Designing a nanobody against a tetratricopeptide repeat protein

A phenylalanine stands exposed on one helix of our target, a tetratricopeptide repeat protein from an unclassified Mesorhizobium. The starting nanobody meets it with CDR1 and CDR2, while CDR3 reaches across the neighboring helices. All structures and binding changes here are computed from modelled interfaces, not measured.

Target: NRGIAWSAKHEYDLAIADDDQAIDLDPENAKAYYNRALAWANKGDNDRAIADYNQAISLDPKYSDSYSGRGLMWARKQELDRAIADYDQAIGLNANHAIAYHNRGLAWFGKGEPDRAIADLDRSIVLDPKDA

Starting nanobody: QVQLVESGGGLVQAGGSLRLSCTASGRTSSIHFMAWFRQAPGKERDRVSAIMLGRNLTWYHDSVKGRFTISRDNAKNTVYLQMNSLKPEDTAVYYCAALTADGSPVGEFKYYWGQGTQVTVSS

The predicted pose of the binder on its target:
């Protein structure tokens, strides 16, 4: 277990290094910031992930996955209203964003709004083709 | 990766009770949420009740509120559906479902489904 956890963290560190290089070569590479945010999120550094998602959004404000990812970071920090606002944005940009519906549903559960939560979770089931 | 086994279905007269159980096995640590669905002949599968395991927050479809209770065995990956005051319209195959997620921003959530247990309510 410890070796598996070490291997995963090493993989994320390598990903961050690659993204650092991509940003050095092109500081307006929105995808590189998005990818580095993912790596920070997977390492559990929610604040660095948010900073990189912010930059990705600034450079590409129509990329729905950046909002969905930032929303999850807010949810981990128990900032559920901010999380839902980001999930709303992701869904507004991509009405079929199954992960954003799923995560917004969990956020509504966390706020004690189970009817809204179930509506979102039901939508995520419809959008996941494996559930048909 | 997750296997769900339902039990407790059967034939019961209207007004009677049944208790369904669903036991999860395999990679159960990733389960956040469990639910009961039902599917009557010729109808879509509908959510009946749900429970968020970490907080024991529950949800019930309006048609079963006050009659059905979802609960969890504290020590196990088992949820129950206590069904009281059963009506012929409750007749359906009841499915247990478990929702997993890996916690990653791009990680996939996945629903796992049991094979179902028949509940038949006769007048």
């Amino acid at each position: 277990n410890r070796g598996i956890a070490w291997s995963a963290k090493h993989e994320y560190d390598l990903a961050i290094a690659d993204d650092d290089q991509a940003i050095d070569l092109d500081p307006e590479n929105a995808k590189a910031y998005y990818n580095r945010a993912l790596a920070w999120a997977n390492k559990g550094d929610n604040d660095r992930a948010i900073a990189d998602y912010n930059q990705a959004i600034s450079l590409d404000p129509k990329y729905s996955d950046s909002y969905s990812g930032r929303g999850l970071m807010w949810a981990r920090k128990q900032e559920l209203d901010r999380a839902i606002a980001d999930y709303d944005q992701a869904i507004g940009l991509n009405a079929n964003h199954a992960i954003a519906y799923h995560n917004r549903g969990l956020a509504w559960f966390g706020k004690g709004e189970p009817d809204r939560a179930i509506a979102d979770l039901d939508r995520s089931i419809v959008l996941d083709p494996k559930d048909a | 990766q997750v296997q769900l086994v339902e039990s407790g279905g059967g034939l019961v007269q209207a007004g009677g009770s049944l208790r369904l159980s669903c036991t999860a096995s395999g990679r159960t640590s990733s389960i956040h949420f469990m639910a009961w669905f039902r599917q009557a002949p010729g109808k879509e599968r509908d959510r009946v009740s749900a429970i968020m395991l970490g907080r024991n927050l529950t949800w019930y479809h309006d048609s079963v509120k006050g009659r059905f209770t979802i609960s969890r065995d504290n020590a196990k990956n088992t949820v129950y559906l206590q069904m009281n005051s059963l009506k012929p319209e409750d007749t359906a195959v009841y499915y247990c479902a478990a929702l997993t997620a890996d916690g990653s921003p791009v990680g996939e959530f996945k629903y796992y489904w049991g094979q179902g247990t028949q509940v038949t309510v006769s007048s």

Numbering runs sequentially along each chain, without an antibody scheme. Each variant is compared with the working design, the best so far.

Variant 1. F109P replaces the binder's CDR3 phenylalanine, which rests against target Ala98, Ile99, His102, Ser124 and Asp128. Per the model, the edit probably impairs recognition. No reliable pose emerges, so we can only infer that proline fills this space poorly or constrains the loop.

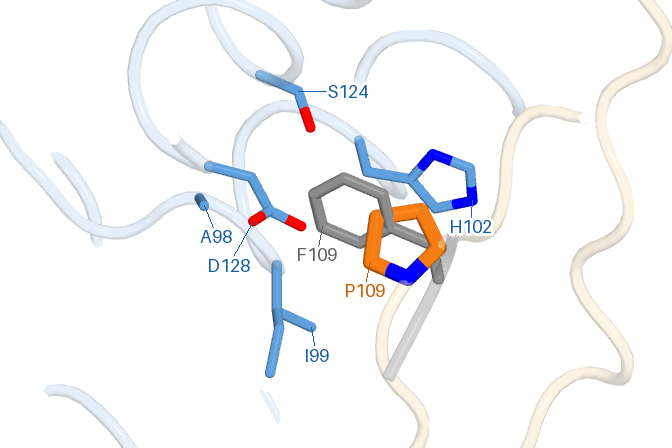
F109P near target Ile99, His102 and Ser124, with the old side chain gray, the new one orange and target residues blue. Only one of the repeated predictions is pictured each time, with dashes for its possible hydrogen bonds; a bond that most other predictions lack is treated as absent in the text.

Variant 2. F109G removes the same ring from the same neighbors. With this edit, predicted binding drops sharply. Again the pose is uncertain. Since flexible glycine and rigid proline both fare poorly, the missing ring is the likelier common cause.

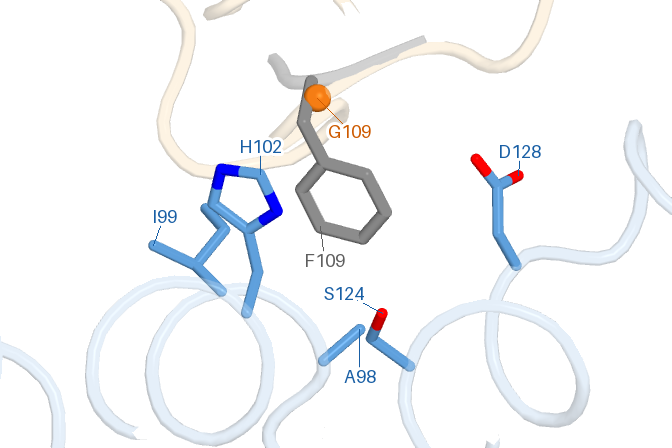
F109G laid onto the earlier design's pose, near target Ile99, His102 and Ser124.

Variant 3. L57V/G103E/S104A/E108S alters CDR2 and CDR3. Binder Leu57 touches target Phe109, the Gly103 backbone hydrogen-bonds to target Arg76, Ser104 bonds to target Asn42, and Glu108 has no steady partner. The variant ranks higher in predicted binding and becomes the working design. Val57 touches target Phe109 and Pro114, while the other new residues make no steady contact. Binder Pro105 loses its packing, but Asp102 gains target Leu72 and a salt bridge to Arg76. CDR3 seems to resettle, though no single edit can be credited.

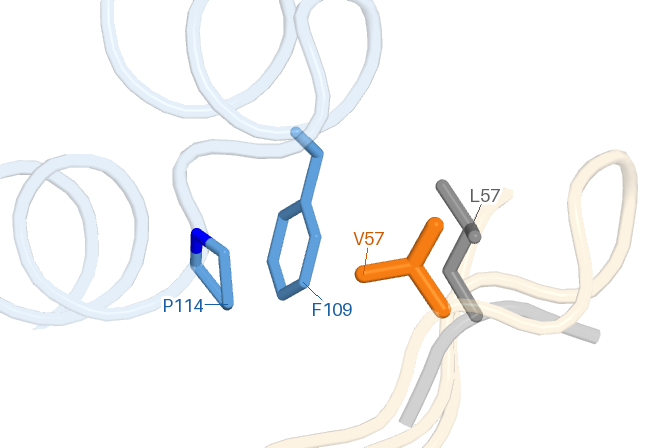
L57V beside target Phe109 and Pro114.

Variant 4. In M52Q/R55N/V57E/D102L, binder Met52 starts against target Phe109 and Gly110, Arg55 bonds to the Gly110 backbone, Val57 meets Phe109 and Pro114, and Asp102 meets Leu72 and Arg76. The combination is expected to weaken binding. Gln52 and Glu57 only graze the target, and Asn55 and Leu102 have no steady contact. Polar groups on a nonpolar patch and the lost salt bridge are both plausible costs.

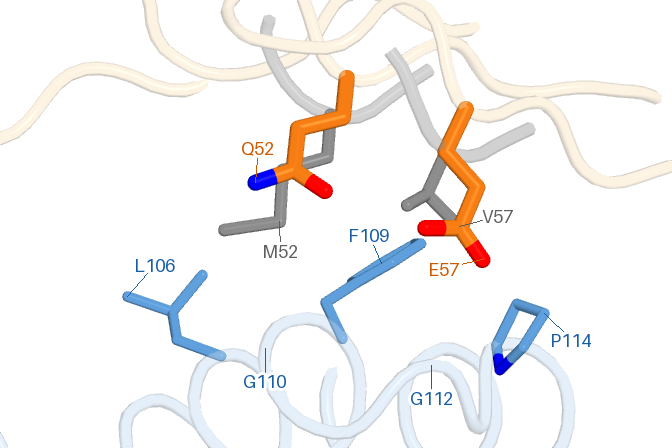
V57E and M52Q near target Phe109, Gly110 and Pro114.

Variant 5. F109P returns in the current working design, where the binder's ring touches target Ile99 and His102. It makes predicted binding weaker. Proline now contacts both, plus Ala98 and Asp128, but binder Asp102 loses target Leu72 and Arg76. The ring may help position the rest of the loop.

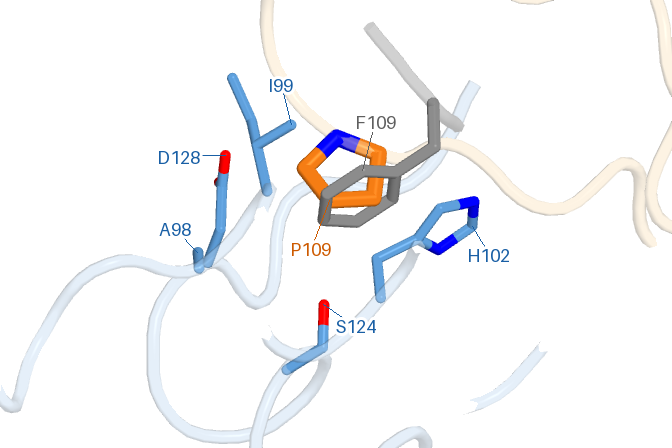
F109P near target Ala98, Ile99, His102 and Asp128.

Variant 6. R55N comes alone this time, replacing the binder arginine that touches target Gly110 and bonds to its backbone. According to the model, it probably enhances recognition, and we keep it. Asn55 bonds instead to the backbone of target Phe109, perhaps at less cost than ordering a long, flexible arginine. Its presence in variant 4 shows how a group can hide a useful edit.

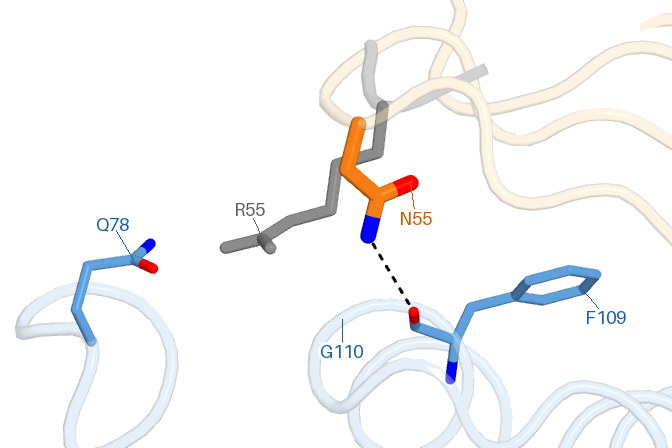
R55N beside target Phe109 and Gly110.

Variant 7. N55D turns the binder amide that bonds to target Phe109 into a carboxylate. If it is applied, binding is predicted to go down. Asp55 merely brushes Phe109, and binder Met52 and Val57 lose target Gly110 and Gly112, respectively. Unlike asparagine or arginine, aspartate has no side-chain donor for a backbone carbonyl, which may explain the loss.

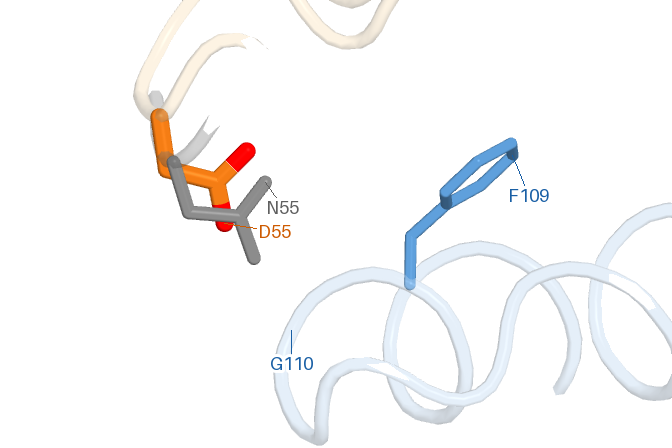
N55D beside target Phe109 and Gly110.

Variant 8. F33V shrinks a CDR1 residue lying against target Leu106 and Leu121. The model rates its binding above the working design's, so it is carried forward. Val33 and binder Ala50 now touch target Phe109, and binder Leu99 takes up target Leu121. Less bulk probably lets the target's ring nestle closer.

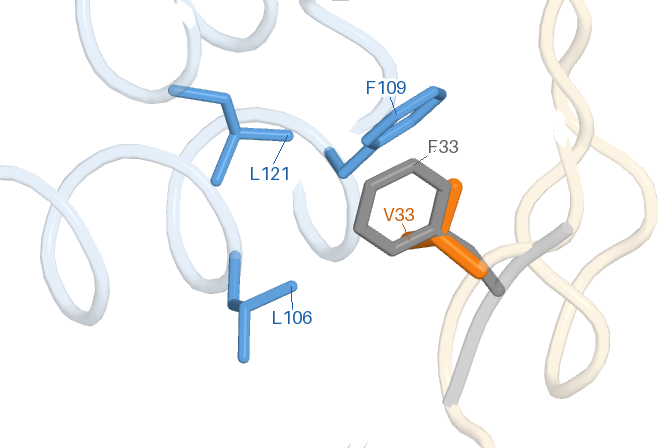
F33V among target Leu106, Phe109 and Leu121.

Variant 9. H32A replaces the adjacent binder histidine, which only skims target Leu106. The edit is expected to improve binding and joins the working design. Ala32 sits against Leu106, plausibly a better fit than a larger, polar ring. Binder Asp102 trades its Arg76 salt bridge for a hydrogen bond to target Asn103, and Ala104 gains target Asn42, although Val106 loses some packing. That salt bridge appears dispensable.

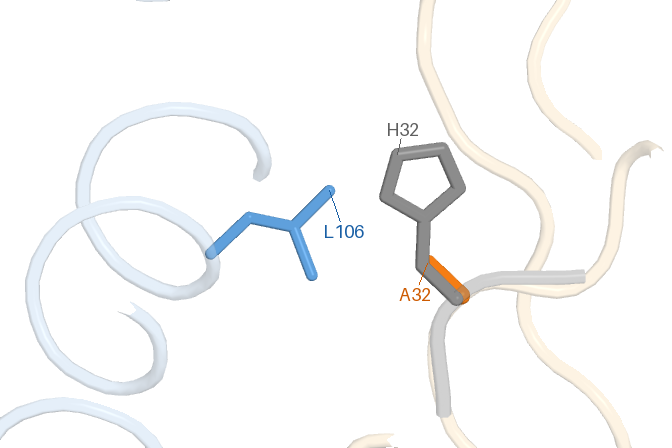
H32A beside target Leu106.

Variant 10. Y112W enlarges the binder aromatic touching Ala132, the target's last residue. It makes predicted binding essentially no different and is not kept. Trp112 still touches Ala132, while binder Tyr111 loses its packing against target Lys130. The larger ring apparently finds nothing more to cover.

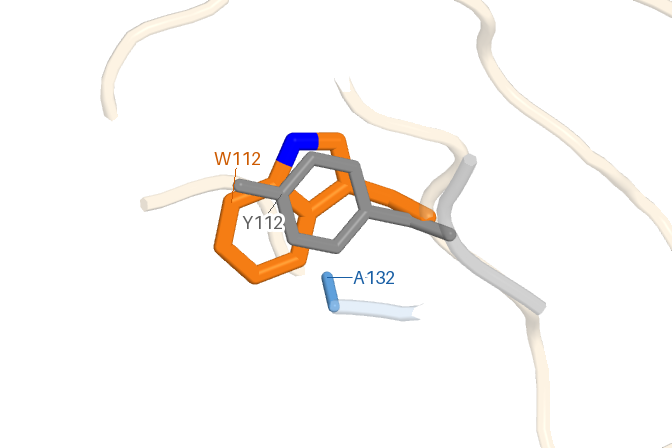
Y112W beside target Ala132.

Variant 11. V106W replaces a CDR3 valine that contacts target Leu38 and Leu72 and bonds through its backbone to Asn42. The model suggests impaired recognition. Trp106 retains only Leu38, binder Ala104 leaves Asn42, and binder Gly107 and Phe109 lose target Lys130. Tryptophan probably fits poorly enough to displace the loop.

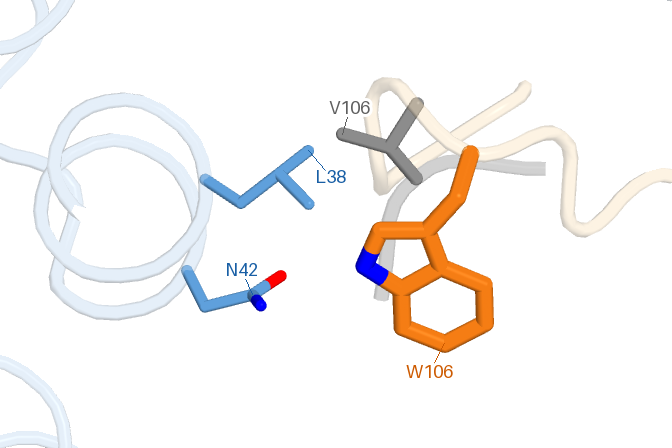
V106W near target Leu38 and Asn42, with the old binder laid onto the new pose.

Variant 12. P105N changes a binder proline in only glancing contact with target Tyr12 and Asn42. With it, computed binding falls. Asn105 just grazes Asn42, and binder Asp102 loses target Leu72 and Asn103. Proline may matter mainly for shaping the loop.

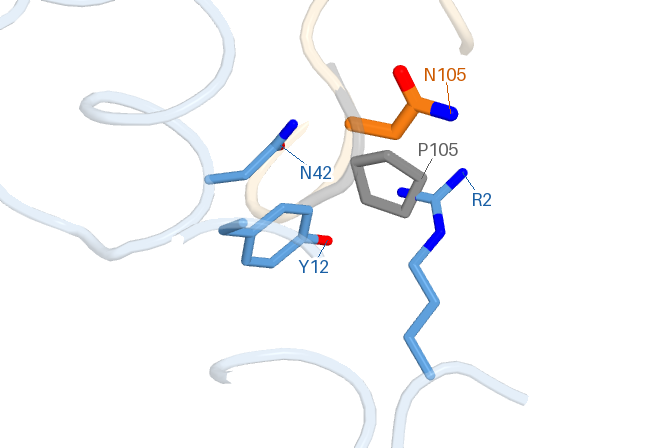
P105N near target Arg2, Tyr12 and Asn42.

Variant 13. T100I/D102E/E103L/Y111F changes CDR3. The binder's Thr100 backbone bonds to target His102, Asp102 engages Leu72 and Asn103, and Glu103 brushes Arg76. Binder Tyr111 lies along Ile125, Pro129 and Lys130, with backbone bonds to Lys130 and Ala132. Predicted binding ranks far below the working design's. Ile100 and Leu103 have no steady contact, Phe111 keeps only Ile125, and Glu102 forms a salt bridge to Arg76. The widespread loss of hydrogen bonds probably outweighs that bridge, but we cannot single out an edit.

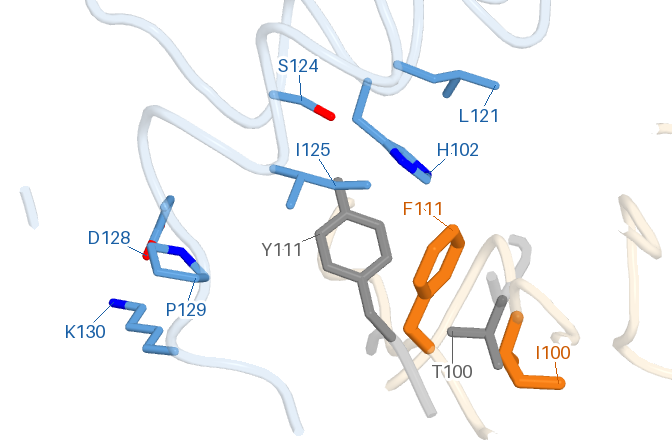
Y111F and T100I near target His102, Ile125, Pro129 and Lys130.

Variant 14. V106N puts a polar residue in place of the binder valine that meets target Leu38, Leu72 and Asn42. We expect weaker binding from the model. Asn106 keeps only Leu38. Binder Pro105 moves onto target Leu38, Ala41 and Leu72, while Asp102 loses target Asn103. Taken with tryptophan, this suggests a spot suited to a side chain both compact and nonpolar.

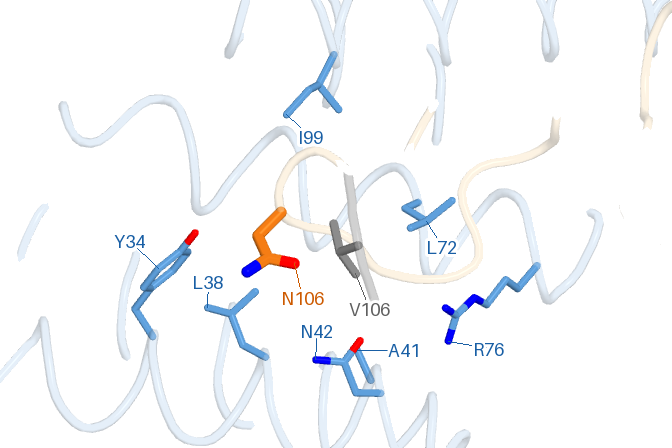
V106N among target Leu38, Ala41, Asn42 and Leu72.

Variant 15. L99M replaces the binder leucine touching target His102 and Leu121. Modelled binding is about the same, and leucine stays. Met99 keeps Leu121 and exchanges His102 for Ile125, apparently an even trade between similar nonpolar side chains.

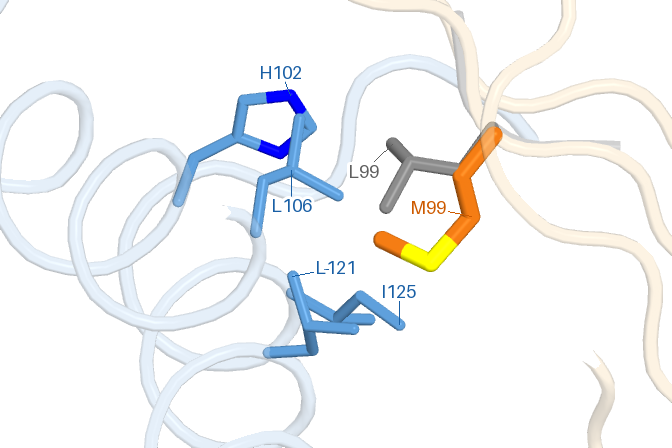
L99M among target His102, Leu121 and Ile125.

Variant 16. E103I replaces the binder glutamate that lightly touches target Arg76. Per the model, recognition probably suffers. Ile103 gains a backbone bond to Arg76 and binder Pro105 gains packing, but Asp102 loses packing against target Asn103, and Ala104 and Val106 lose contacts with target Asn42. Glutamate may suit this position near a positive charge, or favor a better loop shape.

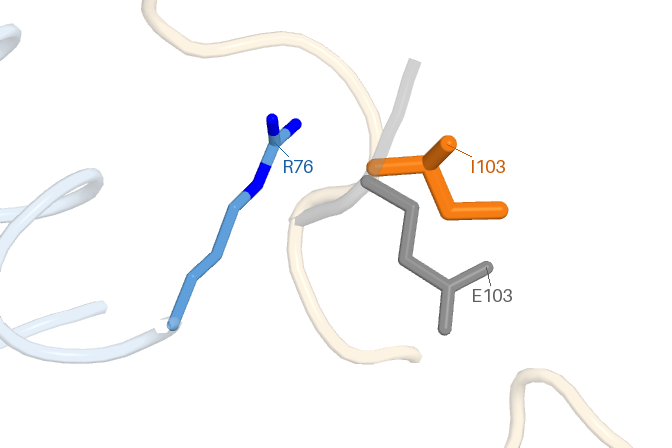
E103I beside target Arg76.

The best design overall is variant 9, carrying H32A/F33V/R55N/L57V/G103E/S104A/E108S. Its predicted binding is far better than the starting design's, and its modelled interface is confident.

Final nanobody: QVQLVESGGGLVQAGGSLRLSCTASGRTSSIAVMAWFRQAPGKERDRVSAIMLGNNVTWYHDSVKGRFTISRDNAKNTVYLQMNSLKPEDTAVYYCAALTADEAPVGSFKYYWGQGTQVTVSS

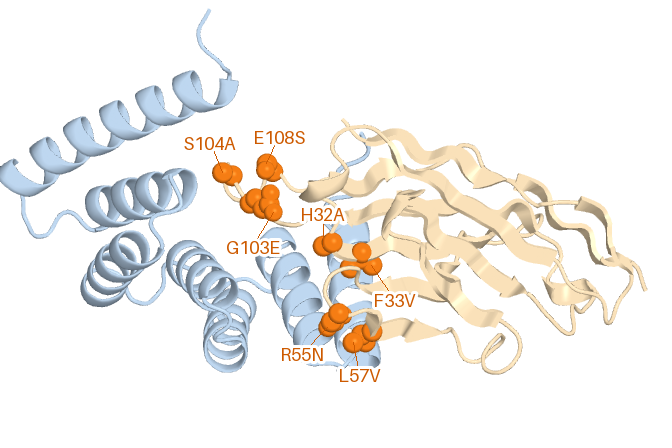
The final complex, with the target pale blue, the binder pale orange and side chains that differ from the start as orange spheres.

Around target Leu106 and Phe109, the predictions favor small nonpolar residues at binder 32 and 33, alongside Ala50, Met52 and Val57. At binder 55 they favor a short, neutral hydrogen-bond donor over arginine or aspartate. Binder Trp59 meets target Pro114, Asp115 and Ile118, and Arg47 pairs with target Asp122, though neither was varied.

In CDR3, they favor phenylalanine at 109 against target Ile99 and His102, compact valine at 106 against Leu38 and Leu72, and leucine or methionine at 99 against Leu121. Binder Asp102 and Tyr111 supply hydrogen bonds to target Asn103 and the target's tail, respectively, but were changed only in groups. The predictions argue against removing the binder's Phe109 ring, putting tryptophan or asparagine at 106, and exchanging Pro105 for asparagine or Glu103 for isoleucine. Those last two residues scarcely touch the target, yet seem to help their neighbors reach it.